A glutamate on one of the target's helices, beside a hydrophobic stretch of strand and loop, was the most distinctive residue of the site. The target was cob(I)yrinic acid a,c-diamide adenosyltransferase from Eubacteriales, possibly a single domain of it, and the binder was a nanobody.

Target sequence: MNKGMIHIYCGNGKGKTTAAVGLCARFAGSGKNALFAYFLKGQNSSEIPSLQKLGVTIIKPVQPKKFIPYMNEWELAECKQAQRLCIREITDLLKTGEYGMLVLDEILDAVSLNIIEETDVLSIIKNYPDTEVVLTGRNPSPALADIADYISRIEPVRHPYEKGISARLGIEY

Starting nanobody: QVQLVESGGGLVQPGRSLRLSCAASGYDISDRDMAWYRQAPGKQRELVASITTVGKAFYADSVKGRFTISRDNGKNTVYLQMNSLKPEDTAVYYCNVLGWIYWGQGTQVTVSS

The predicted pose of the binder on its target:
Amino acid sequence: MNKGMIHIYCGNGKGKTTAAVGLCARFAGSGKNALFAYFLKGQNSSEIPSLQKLGVTIIKPVQPKKFIPYMNEWELAECKQAQRLCIREITDLLKTGEYGMLVLDEILDAVSLNIIEETDVLSIIKNYPDTEVVLTGRNPSPALADIADYISRIEPVRHPYEKGISARLGIEY
Amino acid sequence: QVQLVESGGGLVQPGRSLRLSCAASGYDISDRDMAWYRQAPGKQRELVASITTVGKAFYADSVKGRFTISRDNGKNTVYLQMNSLKPEDTAVYYCNVLGWIYWGQGTQVTVSS
Repeated sequence: MNKGMIHIYCGNGKGKTTAAVGLCARFAGSGKNALFAYFLKGQNSSEIPSLQKLGVTIIKPVQPKKFIPYMNEWELAECKQAQRLCIREITDLLKTGEYGMLVLDEILDAVSLNIIEETDVLSIIKNYPDTEVVLTGRNPSPALADIADYISRIEPVRHPYEKGISARLGIEY
Repeated sequence: QVQLVESGGGLVQPGRSLRLSCAASGYDISDRDMAWYRQAPGKQRELVASITTVGKAFYADSVKGRFTISRDNGKNTVYLQMNSLKPEDTAVYYCNVLGWIYWGQGTQVTVSS
């Protein structure tokens, strides 16, 4: 019997990470432990201190200074190493048996860019069936979509970028 | 530059205790989740214990009830109290920030009768 469920927040709109953060906060508020892992994110995100105050364990790997398409082979290998170390650390923490929720922020994009192996994500889900798992990113692979219990797609109807307004502290990051 | 320096290891008999320290310099660890790891010869580095910024501690099954992780943010230091040591605890012990790929030299702990 599968006791934990798989959630996907996907799409091109604003709100995927915010939804995952909100669900994580609700889960932590129930008195259970949550693990929130960030992938591909280059700058600090303003929700991290708030999640830490709730007792959420945060994993944020060392991020590259440039965008992935601009990396040479060495820079890309180092980026993959850092992201894959995060997967190992997540597994080690889950082995404690103390976590009821795992959030993998931007993991769908890390998989589609071949930074993280899809099989590693699928193995975590298979090996920890009692853990609630939350995945975010633009588009799930067919395999990840097939195993999900919830899929919520967020699409933009209107966005201030269309009027030249840039990202703002506390809102977009 | 940023350094994490582990200390407090040594050679001890089974059943004895050691206290490891991890002193950070060039970086404020107060808003970071911290962890201790160990690596025995020929084995992969493994998580031993972690501690959140609010002091929640988590332990590998092999050390639960024997080891205690703690932090003193005022001294920019993380500790590992290791009680009831066993030969299988023999390893080089490292501390680090969760997700950080750069490691210090570690401190050797040897438990031998």

All structures and effects described here were computed, and none was checked by experiment. Numbering is sequential along each chain and follows no antibody scheme.

At the start, that glutamate, target E89, accepted hydrogen bonds from the nanobody's framework Y37 and CDR3 backbone. CDR3 also lay against target I59, V62, A82 and L85, while CDR1 and CDR2 covered a surface running from target Q52 to Y99. Each variant carried one nanobody replacement and was compared with the reference, the best design up to that point.

Replacing T with H at position 52, in CDR2, was predicted to diminish binding sharply. The threonine had only grazed target G55 and T57, and the variant could not be placed on the target with confidence. An imidazole ring may have been too bulky so close to the target's strand.

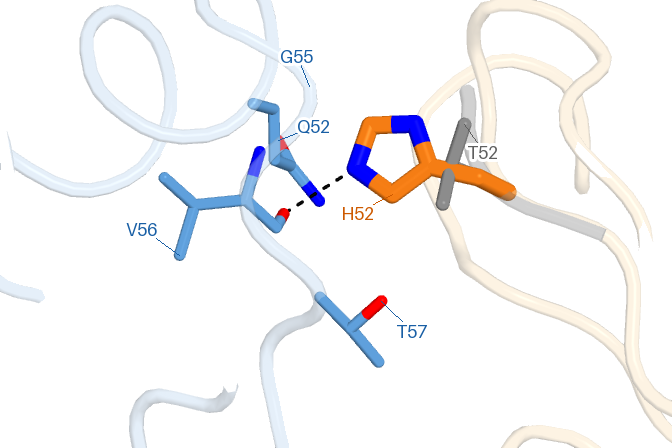
T to H at position 52 near target Q52, G55, V56 and T57, with the old side chain in gray, the new one in orange and target residues in blue. Each close-up shows one of several predicted models, with close polar atoms joined by dashes; the discussion ignores those that don't recur across predictions.

With R to Q at position 32, in CDR1, predicted binding was greatly reduced. The arginine had made only marginal contact with target Q52, yet glutamine left no reliable model of the complex. So light a contact did not explain the loss.

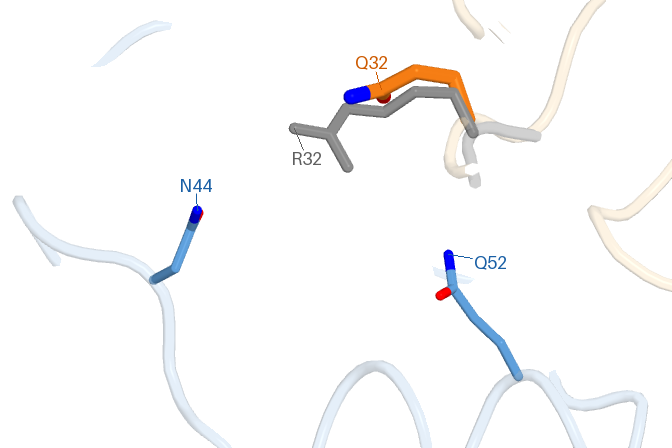
R to Q at position 32, laid onto the earlier design's pose, with target N44 and Q52.

I to G at position 101, in CDR3, was predicted to boost binding. The isoleucine had rested against target A82 and L85, whereas glycine just brushed L85. Since contact was lost, the gain may have come from relieved crowding or a more flexible loop. This variant became the reference.

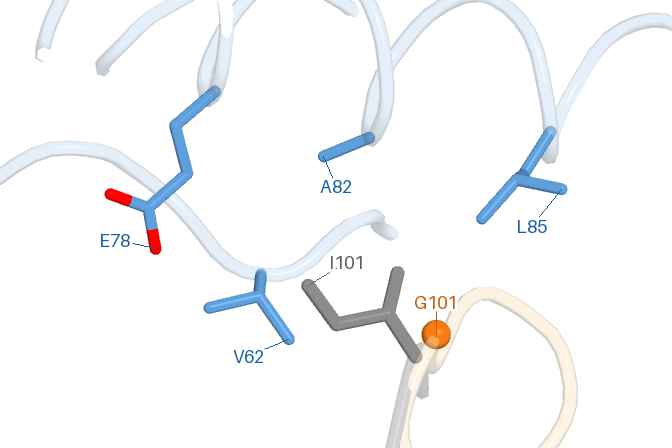
I to G at position 101, with target V62, E78, A82 and L85.

The replacement of S by D at position 30, in CDR1, was predicted to destabilize the complex severely. The serine had no persistent partner on the target, and the variant's placement was uncertain. Added charge in an already acidic loop might have altered its shape, but the contacts offered no explanation.

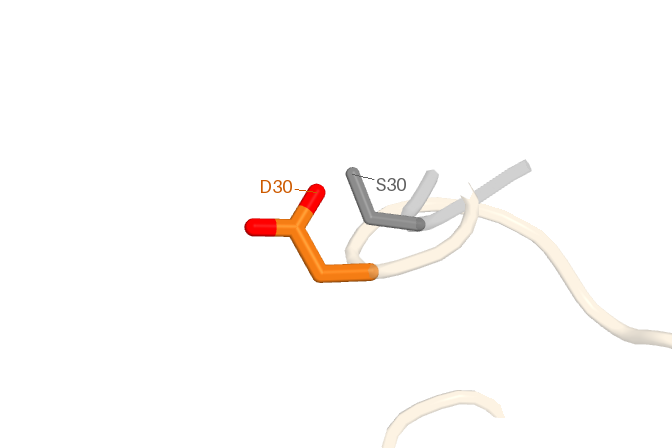
S to D at position 30, with no target residue near enough to be drawn.

For V to Y at position 54, in CDR2, predicted binding fell steeply. The valine had leaned on target K53, and no dependable binding arrangement emerged with tyrosine. A compact side chain probably fitted against this helix more easily than a long aromatic one.

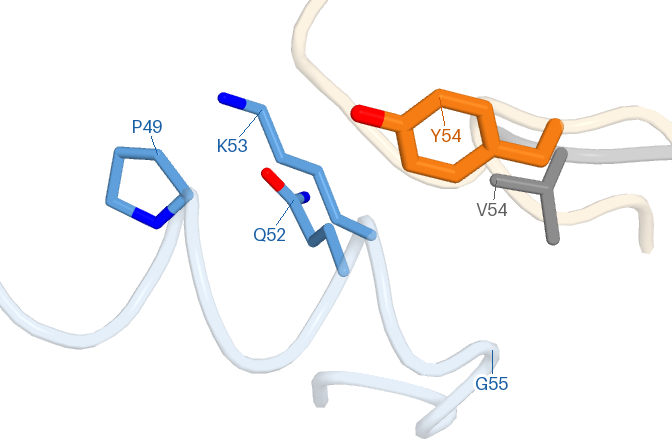
V to Y at position 54, with target P49, Q52, K53 and G55.

F to L at position 58, also in CDR2, was predicted to diminish binding greatly. The phenylalanine ring had spanned target N33, E98 and Y99, while the leucine variant found no convincing position. Leucine is hydrophobic too, but its shorter, branched side chain may have failed to reach across this patch.

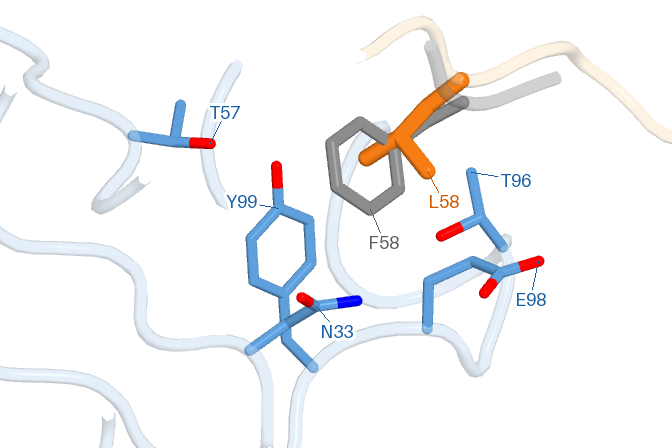
F to L at position 58, with target N33, T57, T96, E98 and Y99.

Exchanging D for Y at position 33, in CDR1, was predicted to destabilize the complex strongly. The aspartate had sat against target T57 and hydrogen-bonded to the backbone of target I58. With tyrosine the complex could not be modelled reliably, plausibly because a large ring displaced a short acceptor suited to the exposed strand edge.

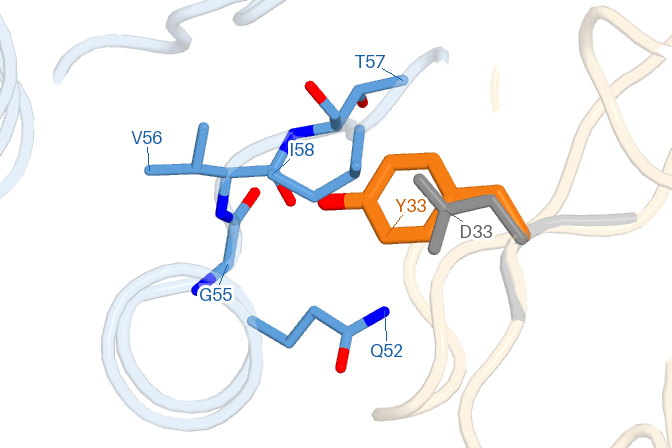
D to Y at position 33, laid onto the earlier design's pose, with target Q52, G55, V56, T57 and I58.

With W to V at position 100, in CDR3, predicted binding was greatly improved. Both side chains lay against target V62, but the interface shifted elsewhere. Nanobody Y37 gained packing and a hydrogen bond with target D92, and nanobody L98 settled against target E89. Meanwhile, nanobody T53, V54 and K56 lost their packing with target Q52, K53 and G55, respectively. The smaller side chain apparently let the nanobody sit closer to the helix bearing E89. This variant became the reference.

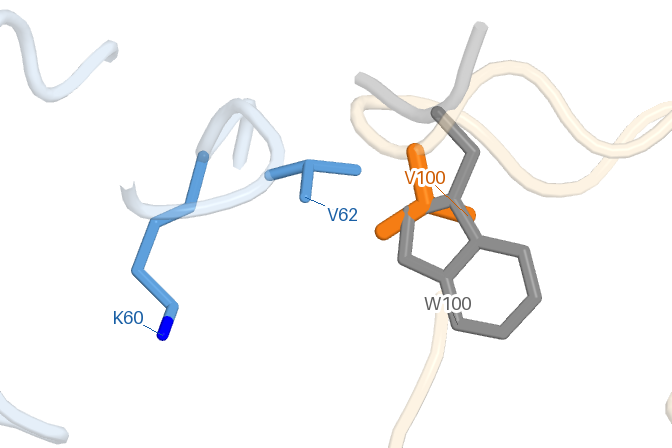
W to V at position 100, with target K60 and V62.

S to G at position 50, in CDR2, was predicted to diminish binding substantially. The serine's light contacts with target L93 and Y99 disappeared, and nanobody L98 came off target E89, although nanobody V54 returned to target K53. Glycine may have left a small void or loosened the strand supporting CDR2.

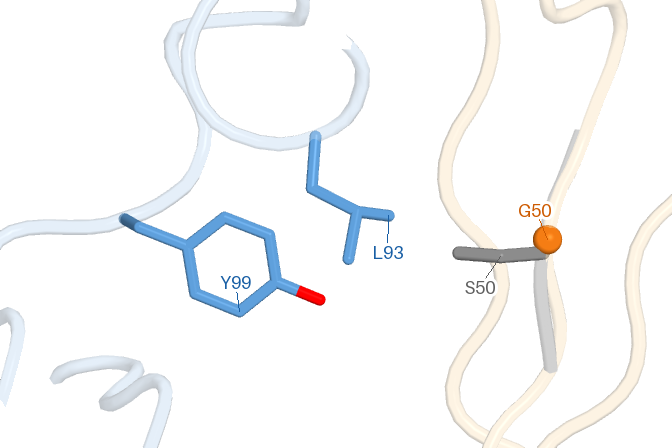
S to G at position 50, with target L93 and Y99.

Predicted binding was also much reduced by V to N at position 97, in CDR3. The valine had skimmed target E89, whereas asparagine made no lasting contact. Nanobody V54 again met target K53, but nanobody Y37 lost its hold on target D92. The β-branched valine may have mattered chiefly as a support for the loop.

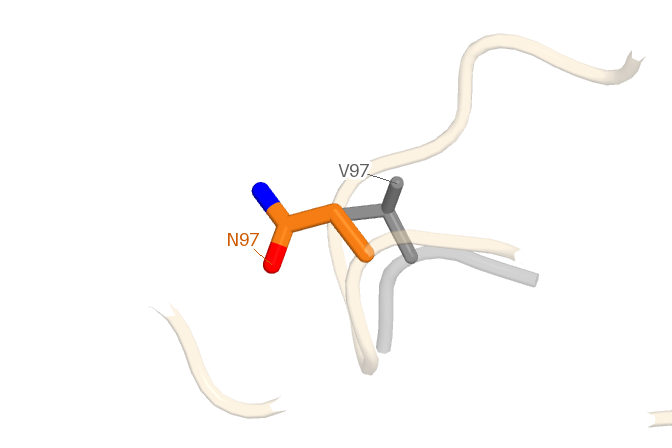
V to N at position 97, with no target residue near enough to be drawn.

Replacing G with W at position 99, in CDR3, was predicted to destabilize the complex severely. The glycine backbone had hydrogen-bonded to target E89, and the variant had no trustworthy placement. With the main chain so near the target, there was probably no room for an indole.

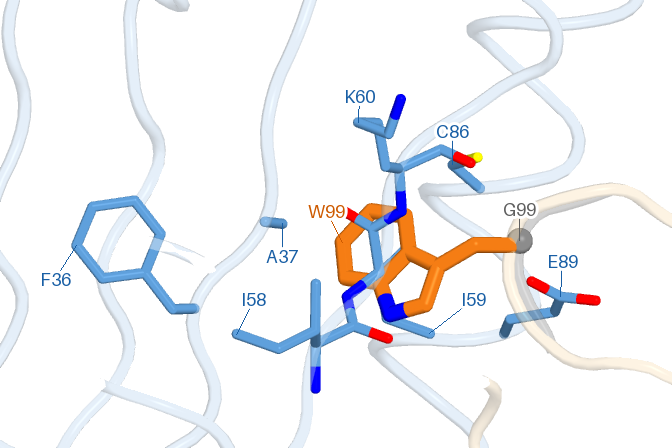
G to W at position 99, laid onto the earlier design's pose, with target F36, A37, I58, I59, K60, C86 and E89.

G to S at position 99 was predicted to stabilize the complex. Serine kept the backbone hydrogen bond to target E89, packed against target K60 and added a hydrogen bond to that lysine's backbone. Farther away, nanobody K64 gained packing with target E98. A hydroxyl on a very short side chain seemed to supply a polar partner without crowding. This variant became the reference.

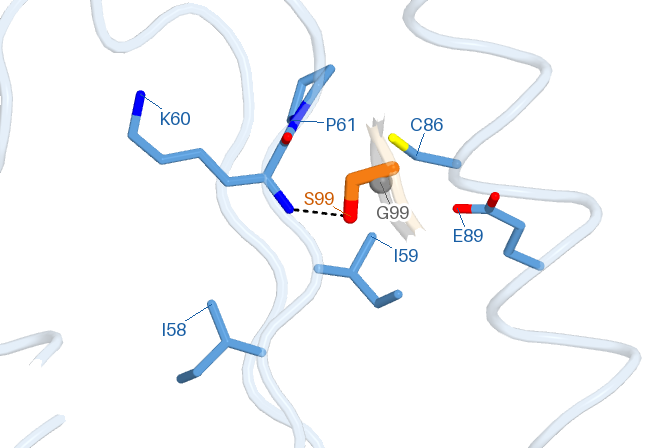
G to S at position 99, with target I58, I59, K60, P61, C86 and E89.

For N to D at position 96, in CDR3, predicted binding was sharply reduced. The neutral asparagine had barely reached target E89, and aspartate put a negative charge beside it. Nanobody R32 also came up against the positively charged target K60. Repulsion between like charges was the likely cause.

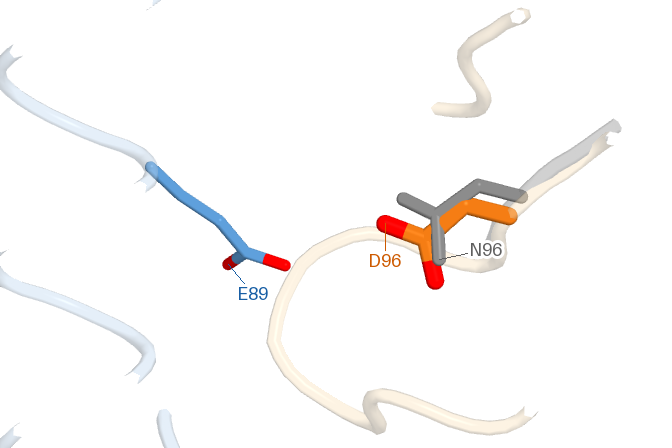
N to D at position 96, with target E89.

F to M at position 58 left predicted binding essentially unchanged, and the reference was kept. Methionine covered target N33, E98 and Y99 as phenylalanine had. Taken with the leucine variant, this suggested that reach and shape mattered more than aromaticity.

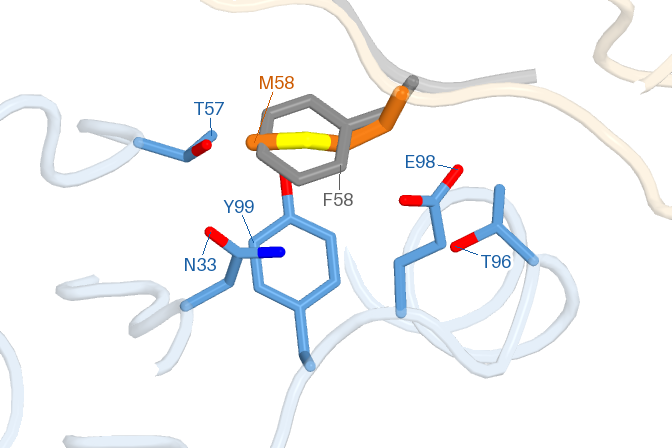
F to M at position 58, with target N33, T57, T96, E98 and Y99.

With D to L at position 31, in CDR1, predicted binding stayed about level, and the replacement was not carried forward. Both residues hydrogen-bonded to target Q52 through their own backbone, which probably explained why the side chain made little difference.

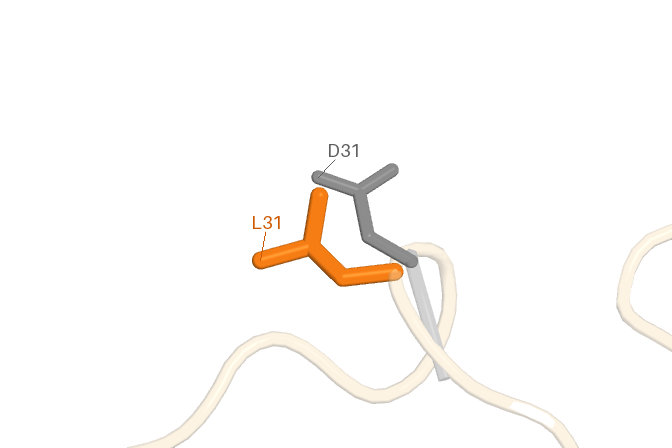
D to L at position 31, with no target residue near enough to be drawn.

S to Y at position 99 was predicted to diminish binding heavily. The serine had linked target K60 and E89, whereas tyrosine gave no credible arrangement of the complex. As with tryptophan, the ring was probably too large, and its distant hydroxyl could not stand in for that of serine.

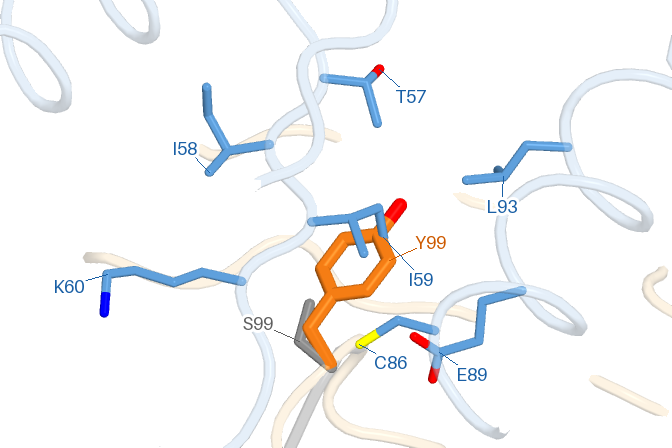
S to Y at position 99, laid onto the earlier design's pose, with target T57, I58, I59, K60, C86, E89 and L93.

After Y to T at position 59, in CDR2, predicted binding was much the same, so the reference stood. A glancing contact with target T96 gave way to a hydrogen bond from the threonine backbone to target E98, while nanobody K64 lost its packing against that glutamate. The gain and loss may have cancelled.

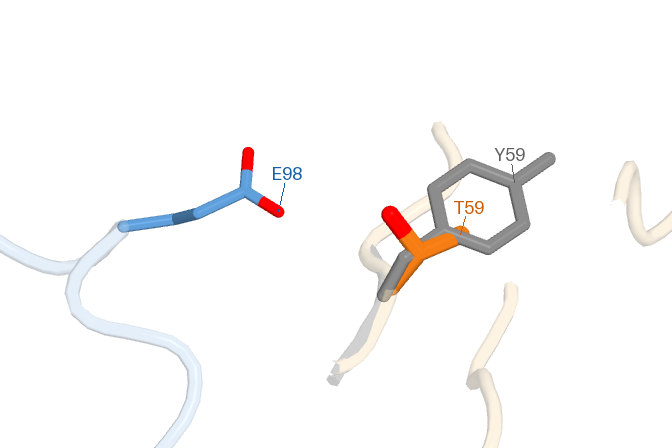
Y to T at position 59, with target E98.

The best design overall combined I to G at position 101, W to V at position 100 and G to S at position 99. Its predicted binding was greatly improved over the start, and its interface was modelled with confidence.

Final nanobody: QVQLVESGGGLVQPGRSLRLSCAASGYDISDRDMAWYRQAPGKQRELVASITTVGKAFYADSVKGRFTISRDNGKNTVYLQMNSLKPEDTAVYYCNVLSVGYWGQGTQVTVSS

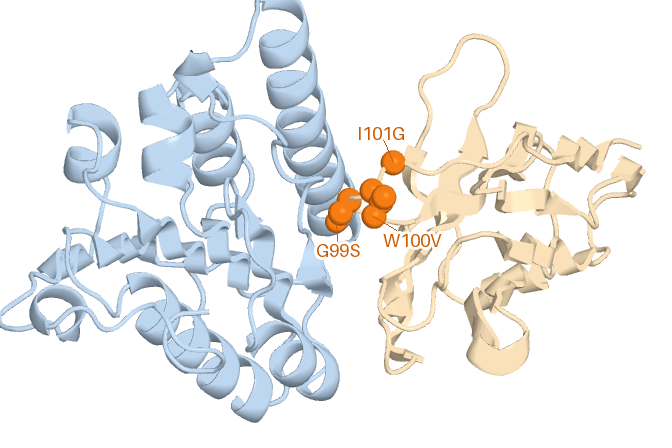
The whole final complex, with the target in pale blue, the nanobody in pale orange and the side chains that differ from the start as orange spheres.

For this target, the predictions favored a compact CDR3: L98 against target I59 and E89, a small hydrogen-bonding serine at 99 between target K60 and E89, valine at 100 against target V62, and glycine at 101. In the framework of the final model, Y37 engaged target D92, L47 lay on target D92 and L93, and K64 bonded to the target T96 backbone and formed a salt bridge with target E98, although these positions were never varied. The predictions also favored nanobody D33 at the target I58 backbone, a compact V54 by target K53, and phenylalanine or methionine at 58 across target N33, E98 and Y99.

They disfavored large rings at nanobody positions 33, 52, 54, 99 and 100, leucine at 58, and a negative charge at 96 beside target E89. Nanobody positions 31 and 59 tolerated the replacements tried, but S30, R32, S50 and V97 were best retained despite having little or no contact with the target.